User: The target is the ribonuclease P protein component from a Cloacimonadota bacterium.

Target sequence: MARFITRHHEYRSLFPCEFYLRSEHFLAAVTSSDAEFSLGITIGKNIGKAHQRNKLKRRIKAFMRSNEQLLPDGFKLNLIARVGAAQLSWPSLCEQLHQIIQSLKDRSLK

Starting nanobody, numbered sequentially: QVQLVETGGGLVQPGGSLRLSCTASGFIKNAILYTWYRQAPGKQRELVAVIYVIDGGTNYTDSVRGRFTISRDNTKNMVYLQMNSLKPEDTAVYYCNVDGESSWGQGTQVTVSS

A model of the two together, with the target as the first chain:
């Protein structure tokens, strides 16, 4: 699930994809697949200090673990943090991640 | 709410060129990327090109690589798609977008026909 983040690949991993989804503090690049749901997490240096970025990553993983039943199979999702994401309260973080997952479910595959 | 306005479409012969323009207005905070999509009749909207805000890097779908160029003028909040060596298969309505914004403009029609 978690992706190893490097400078060379932070934004390059956003393409190719089929479409993008957004919330106020996240951008998601989406590709269809034949496999179960998979998640990449991209948190650039502009989001915060290393400990802040690591905390945000842990919180995103915790959300995904706690909400596995909501995650639709057949998609690869690369979730990219936007400025402000590291300062979100837990309820606000969950709300925005729910919004992205719901938007994914609402989108027609074709 | 972001408002997107696409212009520059038209009718051209195969091998011709067009330059599309996109004005994004309204509140656009911390944009990461701008995109061009296209939708041919009876087809799904497909991603064509992307430009990343942070470094100006670009990427393209294979069918347009080498023929199309996306660029951006950050002083005017404008995004462009230069389309060269146009083919009948490029006929579509072209749309721009920012960070996966859910609302779309009207698009601009590009028709490539002899």
């Amino acid at each position: 699930m978690a992706r190893f983040i490097t400078r060379h690949h932070e934004y390059r991993s956003l393409f190719p994809c089929e479409f993008y989804l957004r919330s106020e503090h996240f951008l998601a690049a989406v590709t269809s697949s034949d496999a179960e749901f998979s998640l990449g997490i991209t948190i650039g240096k502009n989001i915060g200090k290393a400990h802040q970025r690591n905390k945000l990553k842990r919180r995103i993983k915790a959300f995904m673990r706690s909400n596995e039943q909501l995650l639709p199979d057949g998609f690869k999702l690369n979730l990219i943090a936007r400025v402000g994401a590291a300062q979100l309260s837990w309820p606000s973080l969950c709300e925005q991640l729910h919004q992205i997952i719901q938007s994914l479910k609402d989108r027609s595959l074709k | 709410q972001v408002q997107l306005v696409e212009t520059g479409g038209g009718l051209v012969q195969p091998g011709g060129s067009l330059r599309l323009s996109c004005t994004a207005s309204g509140f656009i905070k911390n944009a990461i990327l701008y995109t061009w999509y296209r939708q041919a009749p009876g087809k799904q909207r497909e991603l064509v090109a992307v430009i990343y805000v942070i470094d100006g890097g670009t990427n393209y779908t294979d069918s347009v690589r080498g023929r199309f160029t996306i660029s951006r003028d950050n002083t005017k909040n404008m995004v462009y798609l230069q389309m060269n060596s146009l083919k009948p298969e490029d006929t579509a309505v072209y749309y721009c977008n920012v960070d996966g914004e859910s609302s779309w403009g009207q698009g601009t029609q590009v028709t490539v026909s002899s």

Reply: Every structure and outcome here is a computed prediction, with no experiment to confirm it.

User: Is the V50L variant a tighter or a looser binder than the starting nanobody?

Reply: Much looser, by prediction. V50 in CDR2 rests against the target's F15, and with leucine the binder has no reliable placement. Both side chains are hydrophobic, so the likely problem is that the longer leucine does not fit.

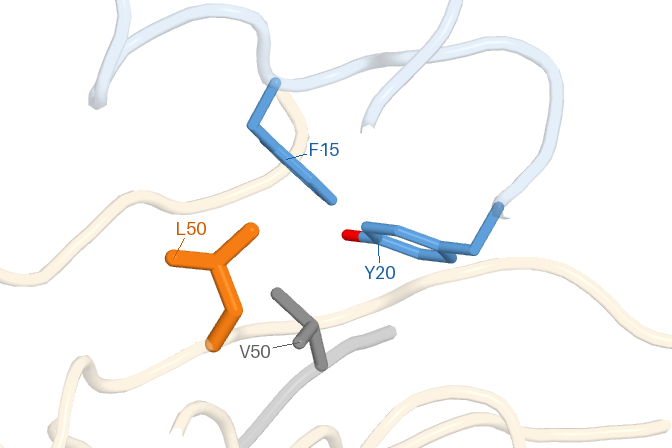
V50L near target F15 and Y20, with the old side chain gray, the new one orange and target residues blue. Here and below, any dashes link polar atoms that lie close in one sampled model; the text counts only contacts that most of the models share.

User: Does K29P help or hurt?

Reply: Neither; predicted binding is about the same. K29 in CDR1 hydrogen-bonds through its backbone to target R82, whereas proline only grazes that residue. The bond appears dispensable, and the parent sequence keeps lysine.

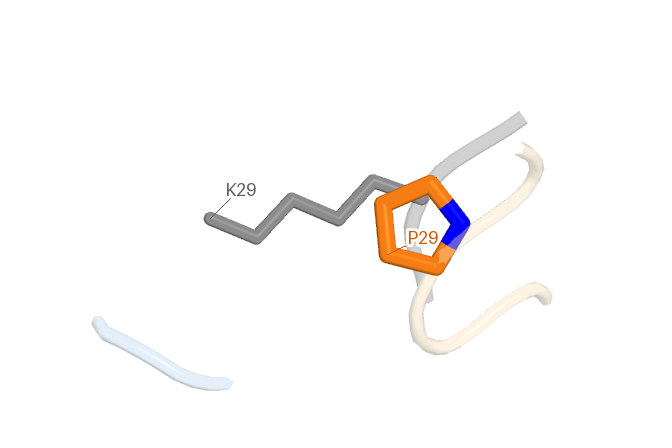
K29P, with no target residue close enough to be drawn.

User: Should I prioritize N59V when choosing which binders to make?

Reply: No, predicted binding falls. N59 in CDR2 lies against target F15, and the valine variant has no dependable pose. This position may need a polar amide, or may tolerate branching near the backbone poorly.

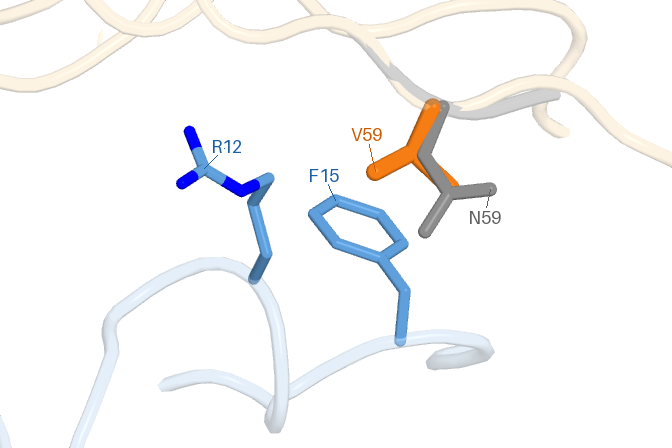
N59V with target R12 and F15.

User: Does G56D make binding tighter or looser?

Reply: Neither; modelled affinity roughly matches the parent sequence, which stays unchanged. Neither glycine nor aspartate holds a lasting target contact at this CDR2 position, which probably explains why the added charge matters little.

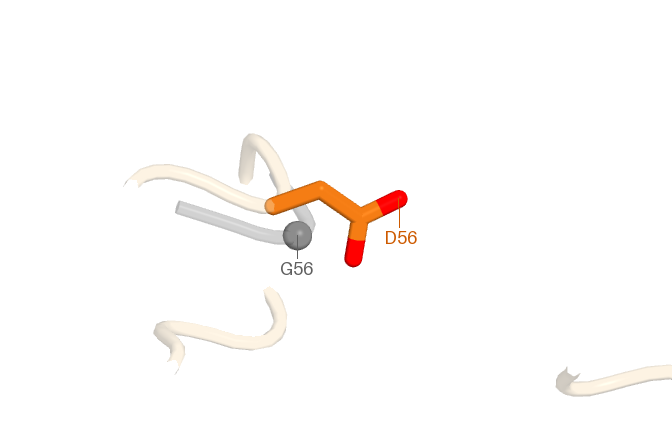
G56D, with no target residue near enough to show.

User: Is D99S a help or a hindrance?

Reply: A major hindrance to predicted binding. D99 in CDR3 sits against target R82 and forms a salt bridge with it. Serine is shorter and uncharged, and the complex becomes uncertain, suggesting that this charge pair anchors the binder.

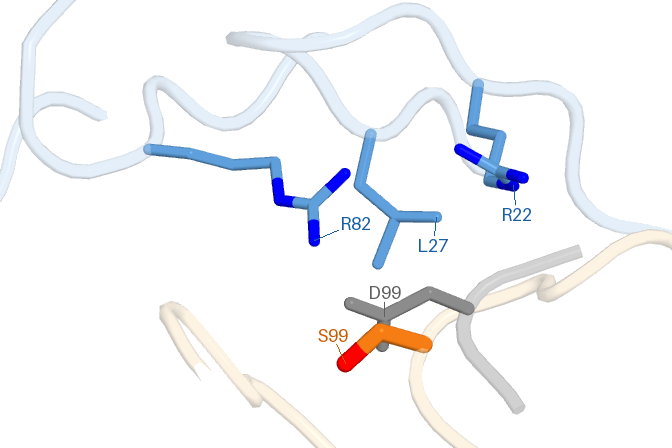
D99S with target R22, L27 and R82.

User: Does I54V deserve priority?

Reply: Not particularly; expected binding hardly moves, so isoleucine stays. Both residues contact target Y11 from CDR2, and isoleucine's extra carbon seems to add little in this setting.

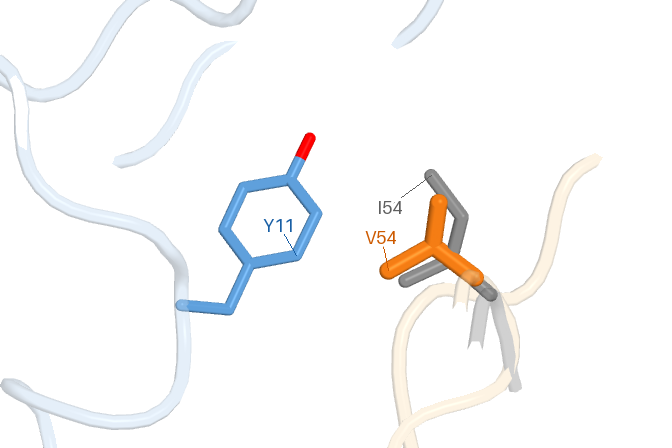
I54V beside target Y11.

User: Is the G100L variant tighter or looser than the parent sequence?

Reply: It is predicted to be far looser. G100 in CDR3 just brushes target Y20, R22 and L27, and leucine leaves the binder without a convincing pose. Having no side chain probably lets glycine lie close to these strands, where leucine would crowd them.

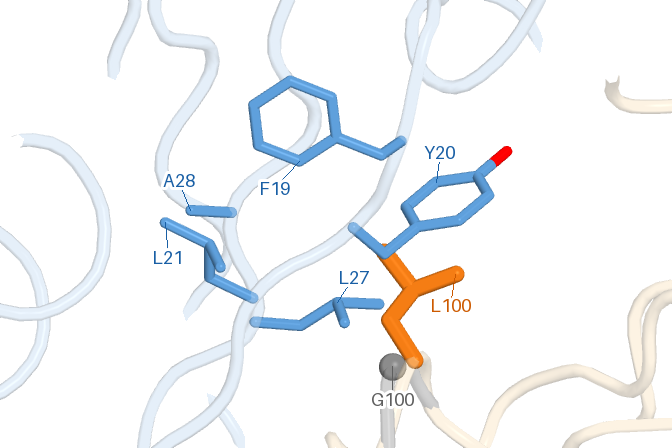
G100L laid onto the parent's pose, with target residues including Y20, L21 and L27.

User: Does I32V help or hurt?

Reply: It helps predicted binding, and V32 enters the parent sequence. I32 in CDR1 contacts target Y11 and L27, while the smaller valine contacts L27 and R82. Elsewhere, binder N30 and Y52 gain hydrogen bonds to the target backbone at V83 and Y11 respectively, and binder I54 reaches target G44, although binder T35 loses target Y20. Trimming the side chain may let the neighbouring loops settle closer.

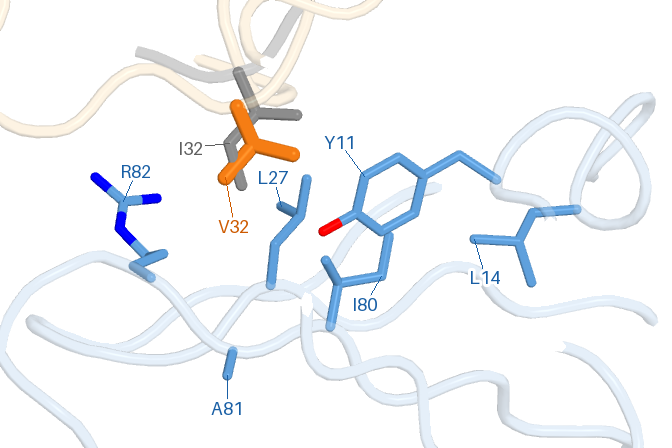
I32V among target residues including Y11, L27 and R82.

User: Should I prioritize L33M+S102E?

Reply: Yes, predicted binding rises, and both substitutions are carried forward. M33 in CDR1 keeps leucine's contacts with target Y20 and L27. In CDR3, S102 has no stable contact, while E102 lightly touches target R22. Binder I54 also gains target K45, and binder T61 loses target F15. Flexible methionine may fit the strands better, and glutamate may be drawn to the arginine, but neither can be credited alone.

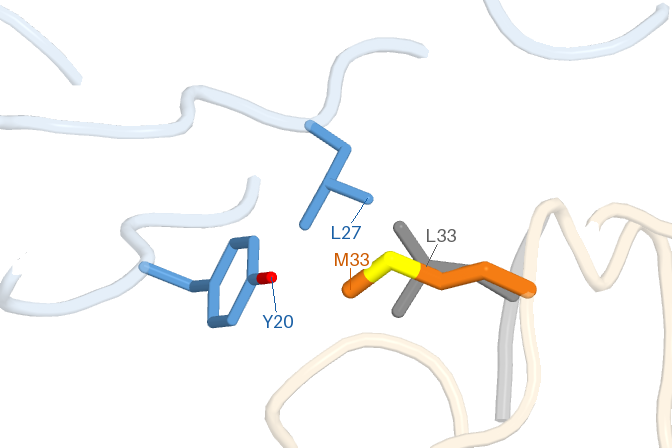
L33M with target Y20 and L27.

User: Does N30D tighten or loosen binding?

Reply: It loosens it greatly in the prediction. N30 in CDR1 leans on target V83 and hydrogen-bonds to its backbone, whereas the aspartate variant cannot be placed reliably. Aspartate is similar in size but charged, and its side chain cannot donate a hydrogen bond, so the neutral amide is probably what matters.

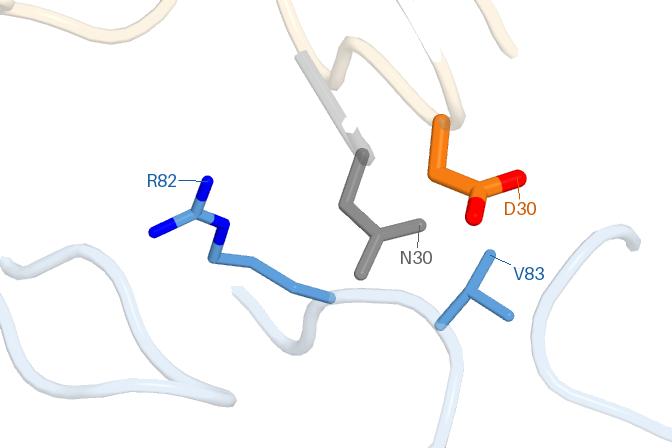
N30D with target R82 and V83.

User: Does D99W help or hurt?

Reply: It badly hurts modelled binding. Binder D99 now touches target L27 while keeping its salt bridge to R82, and with tryptophan no trustworthy pose emerges. Small serine and bulky tryptophan both fare poorly, which points to the lost charge as a shared cause.

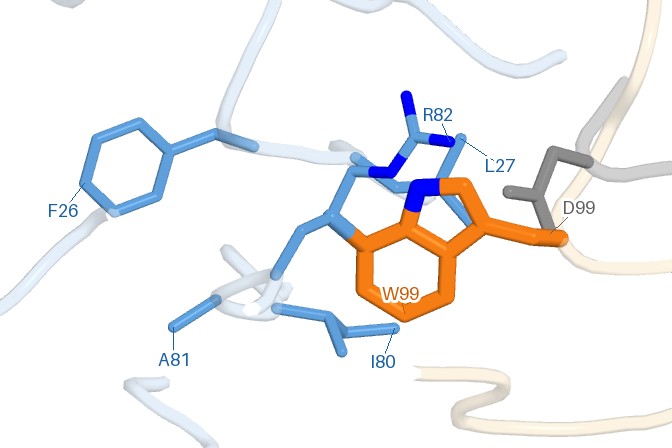
D99W among target residues including L27, I80 and R82.

User: Is Y52V worth prioritizing?

Reply: No, expected binding drops. Y52 in CDR2 lies against target Y11 and hydrogen-bonds to its backbone. Valine still touches Y11 but loses the bond. Binder I54 also loses target K45, and binder N59 loses a hydrogen bond to the backbone of target R12. Tyrosine's reach and hydroxyl may help hold the whole loop in place.

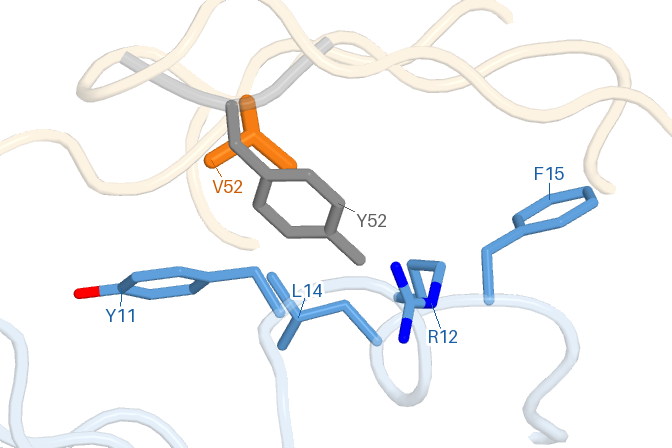
Y52V with target Y11, R12, L14 and F15.

User: Is the D55N+D99L variant a tighter or a looser binder?

Reply: Far looser, as modelled. In the parent sequence, D55 only skims target Y11, while D99 contacts target L27 and pairs with R82. The variant removes both negative charges and has no settled pose. The other substitutions at 99 make D99L the likelier cause, though a contribution from D55N cannot be excluded.

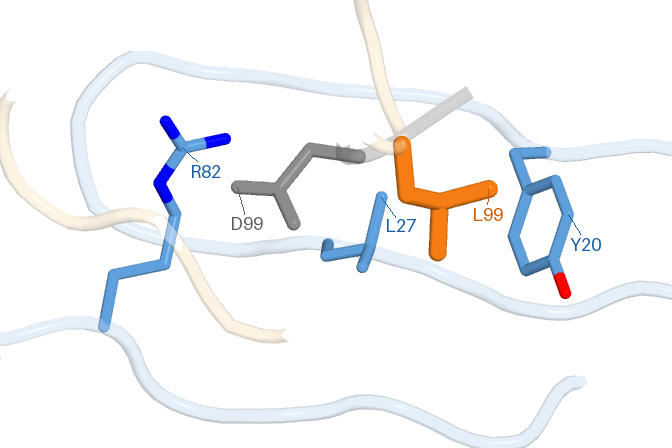
D99L laid onto the parent's pose, with target Y20, L27 and R82.

User: Does I54K help or hurt?

Reply: It hurts predicted binding. Binder I54 fits against target Y11, G44, K45 and N46, and lysine keeps only faint contact with them. Its positive charge may be repelled by target K45.

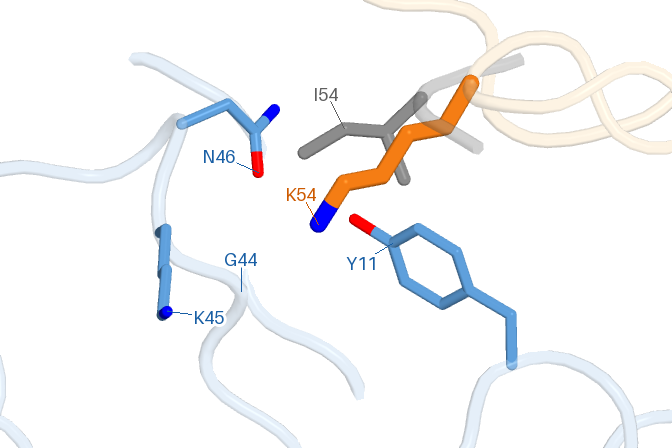
I54K with target Y11, G44, K45 and N46.

User: Should I prioritize G100Q?

Reply: No, predicted binding falls sharply. In the current parent sequence, G100 hydrogen-bonds through its backbone to target R22, and with glutamine the binder's placement is uncertain. Polar glutamine and hydrophobic leucine both do badly here, suggesting that there is little room for a side chain.

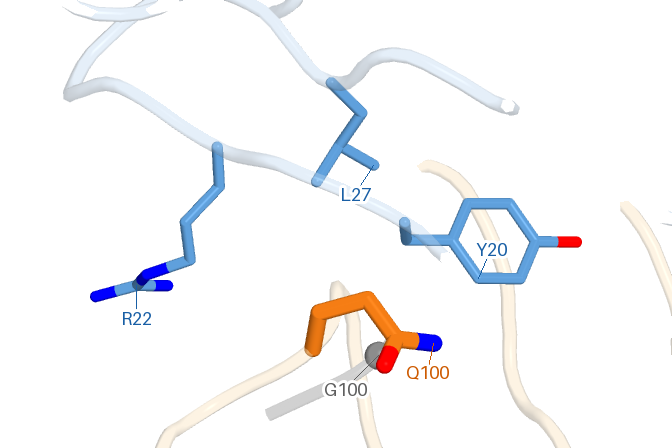
G100Q with target Y20, R22 and L27.

User: Is the I54E variant tighter or looser than the parent sequence?

Reply: Tighter, as computed, and E54 is carried forward. Glutamate keeps isoleucine's contacts with target Y11, G44 and N46, though not K45. Binder D55 now rests on target Y11, and binder T61 regains target F15. A negative charge near K45 plausibly helps, consistent with lysine's opposite effect, but no salt bridge is predicted there.

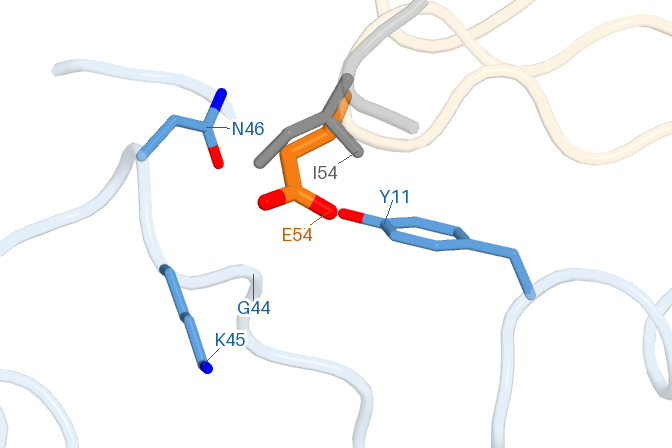
I54E with target Y11, G44, K45 and N46.

User: Does E54L help or hurt?

Reply: It greatly hurts predicted binding. Leucine touches the same target residues as glutamate, Y11, G44 and N46, while binder T61 loses target F15. Losing the charge may contribute, but the contacts do not explain so large a drop.

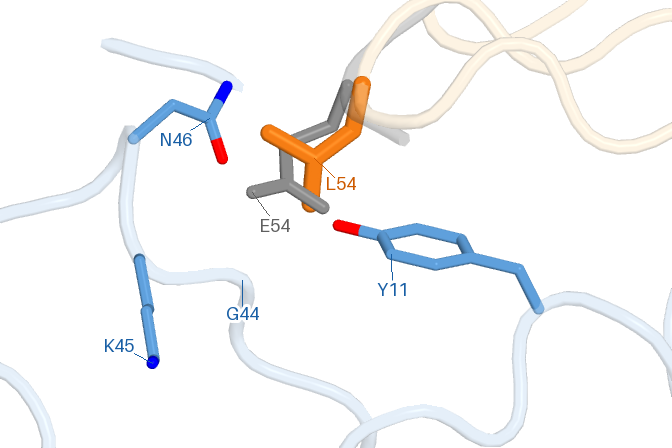
E54L with target Y11, G44, K45 and N46.

User: Which design comes out best overall?

Reply: The I32V+L33M+I54E+S102E variant, which has a confidently modelled interface and is predicted to bind far better than the starting nanobody.

Final sequence: QVQLVETGGGLVQPGGSLRLSCTASGFIKNAVMYTWYRQAPGKQRELVAVIYVEDGGTNYTDSVRGRFTISRDNTKNMVYLQMNSLKPEDTAVYYCNVDGEESWGQGTQVTVSS

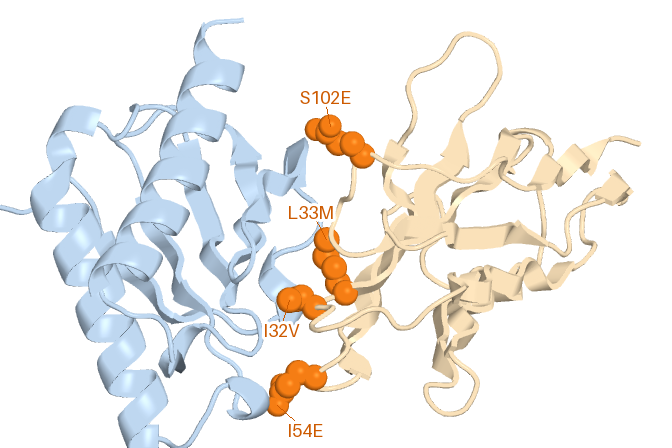
The whole final complex, with the target pale blue, the binder pale orange and side chains that differ from the start as orange spheres.

User: What does this target want from a binder?

Reply: The predictions favor acidic side chains facing the target's arginines. Binder D99 pairs with target R82, and every variant replacing it fares far worse. At target R22, binder E102 forms a salt bridge in the final complex, E101 lies alongside, and G100 contributes a backbone hydrogen bond. Glutamate is also the best residue tried at binder position 54, near target K45.

Hydrophobic contacts appear to need a close size match. The favored binder has V32 against target L27, I80 and R82, M33 against target Y20 and L27, and L47 and V50 around target F15. Polar side chains hold the target's backbone, with binder N30 bonding to V83, Y52 to Y11, and N59 to R12 and F15.

The predictions argue against adding bulk at binder positions 50 and 100, removing the charge at 99, giving up the hydrogen-bonding groups at 30, 52 and 59, or placing lysine or leucine at 54.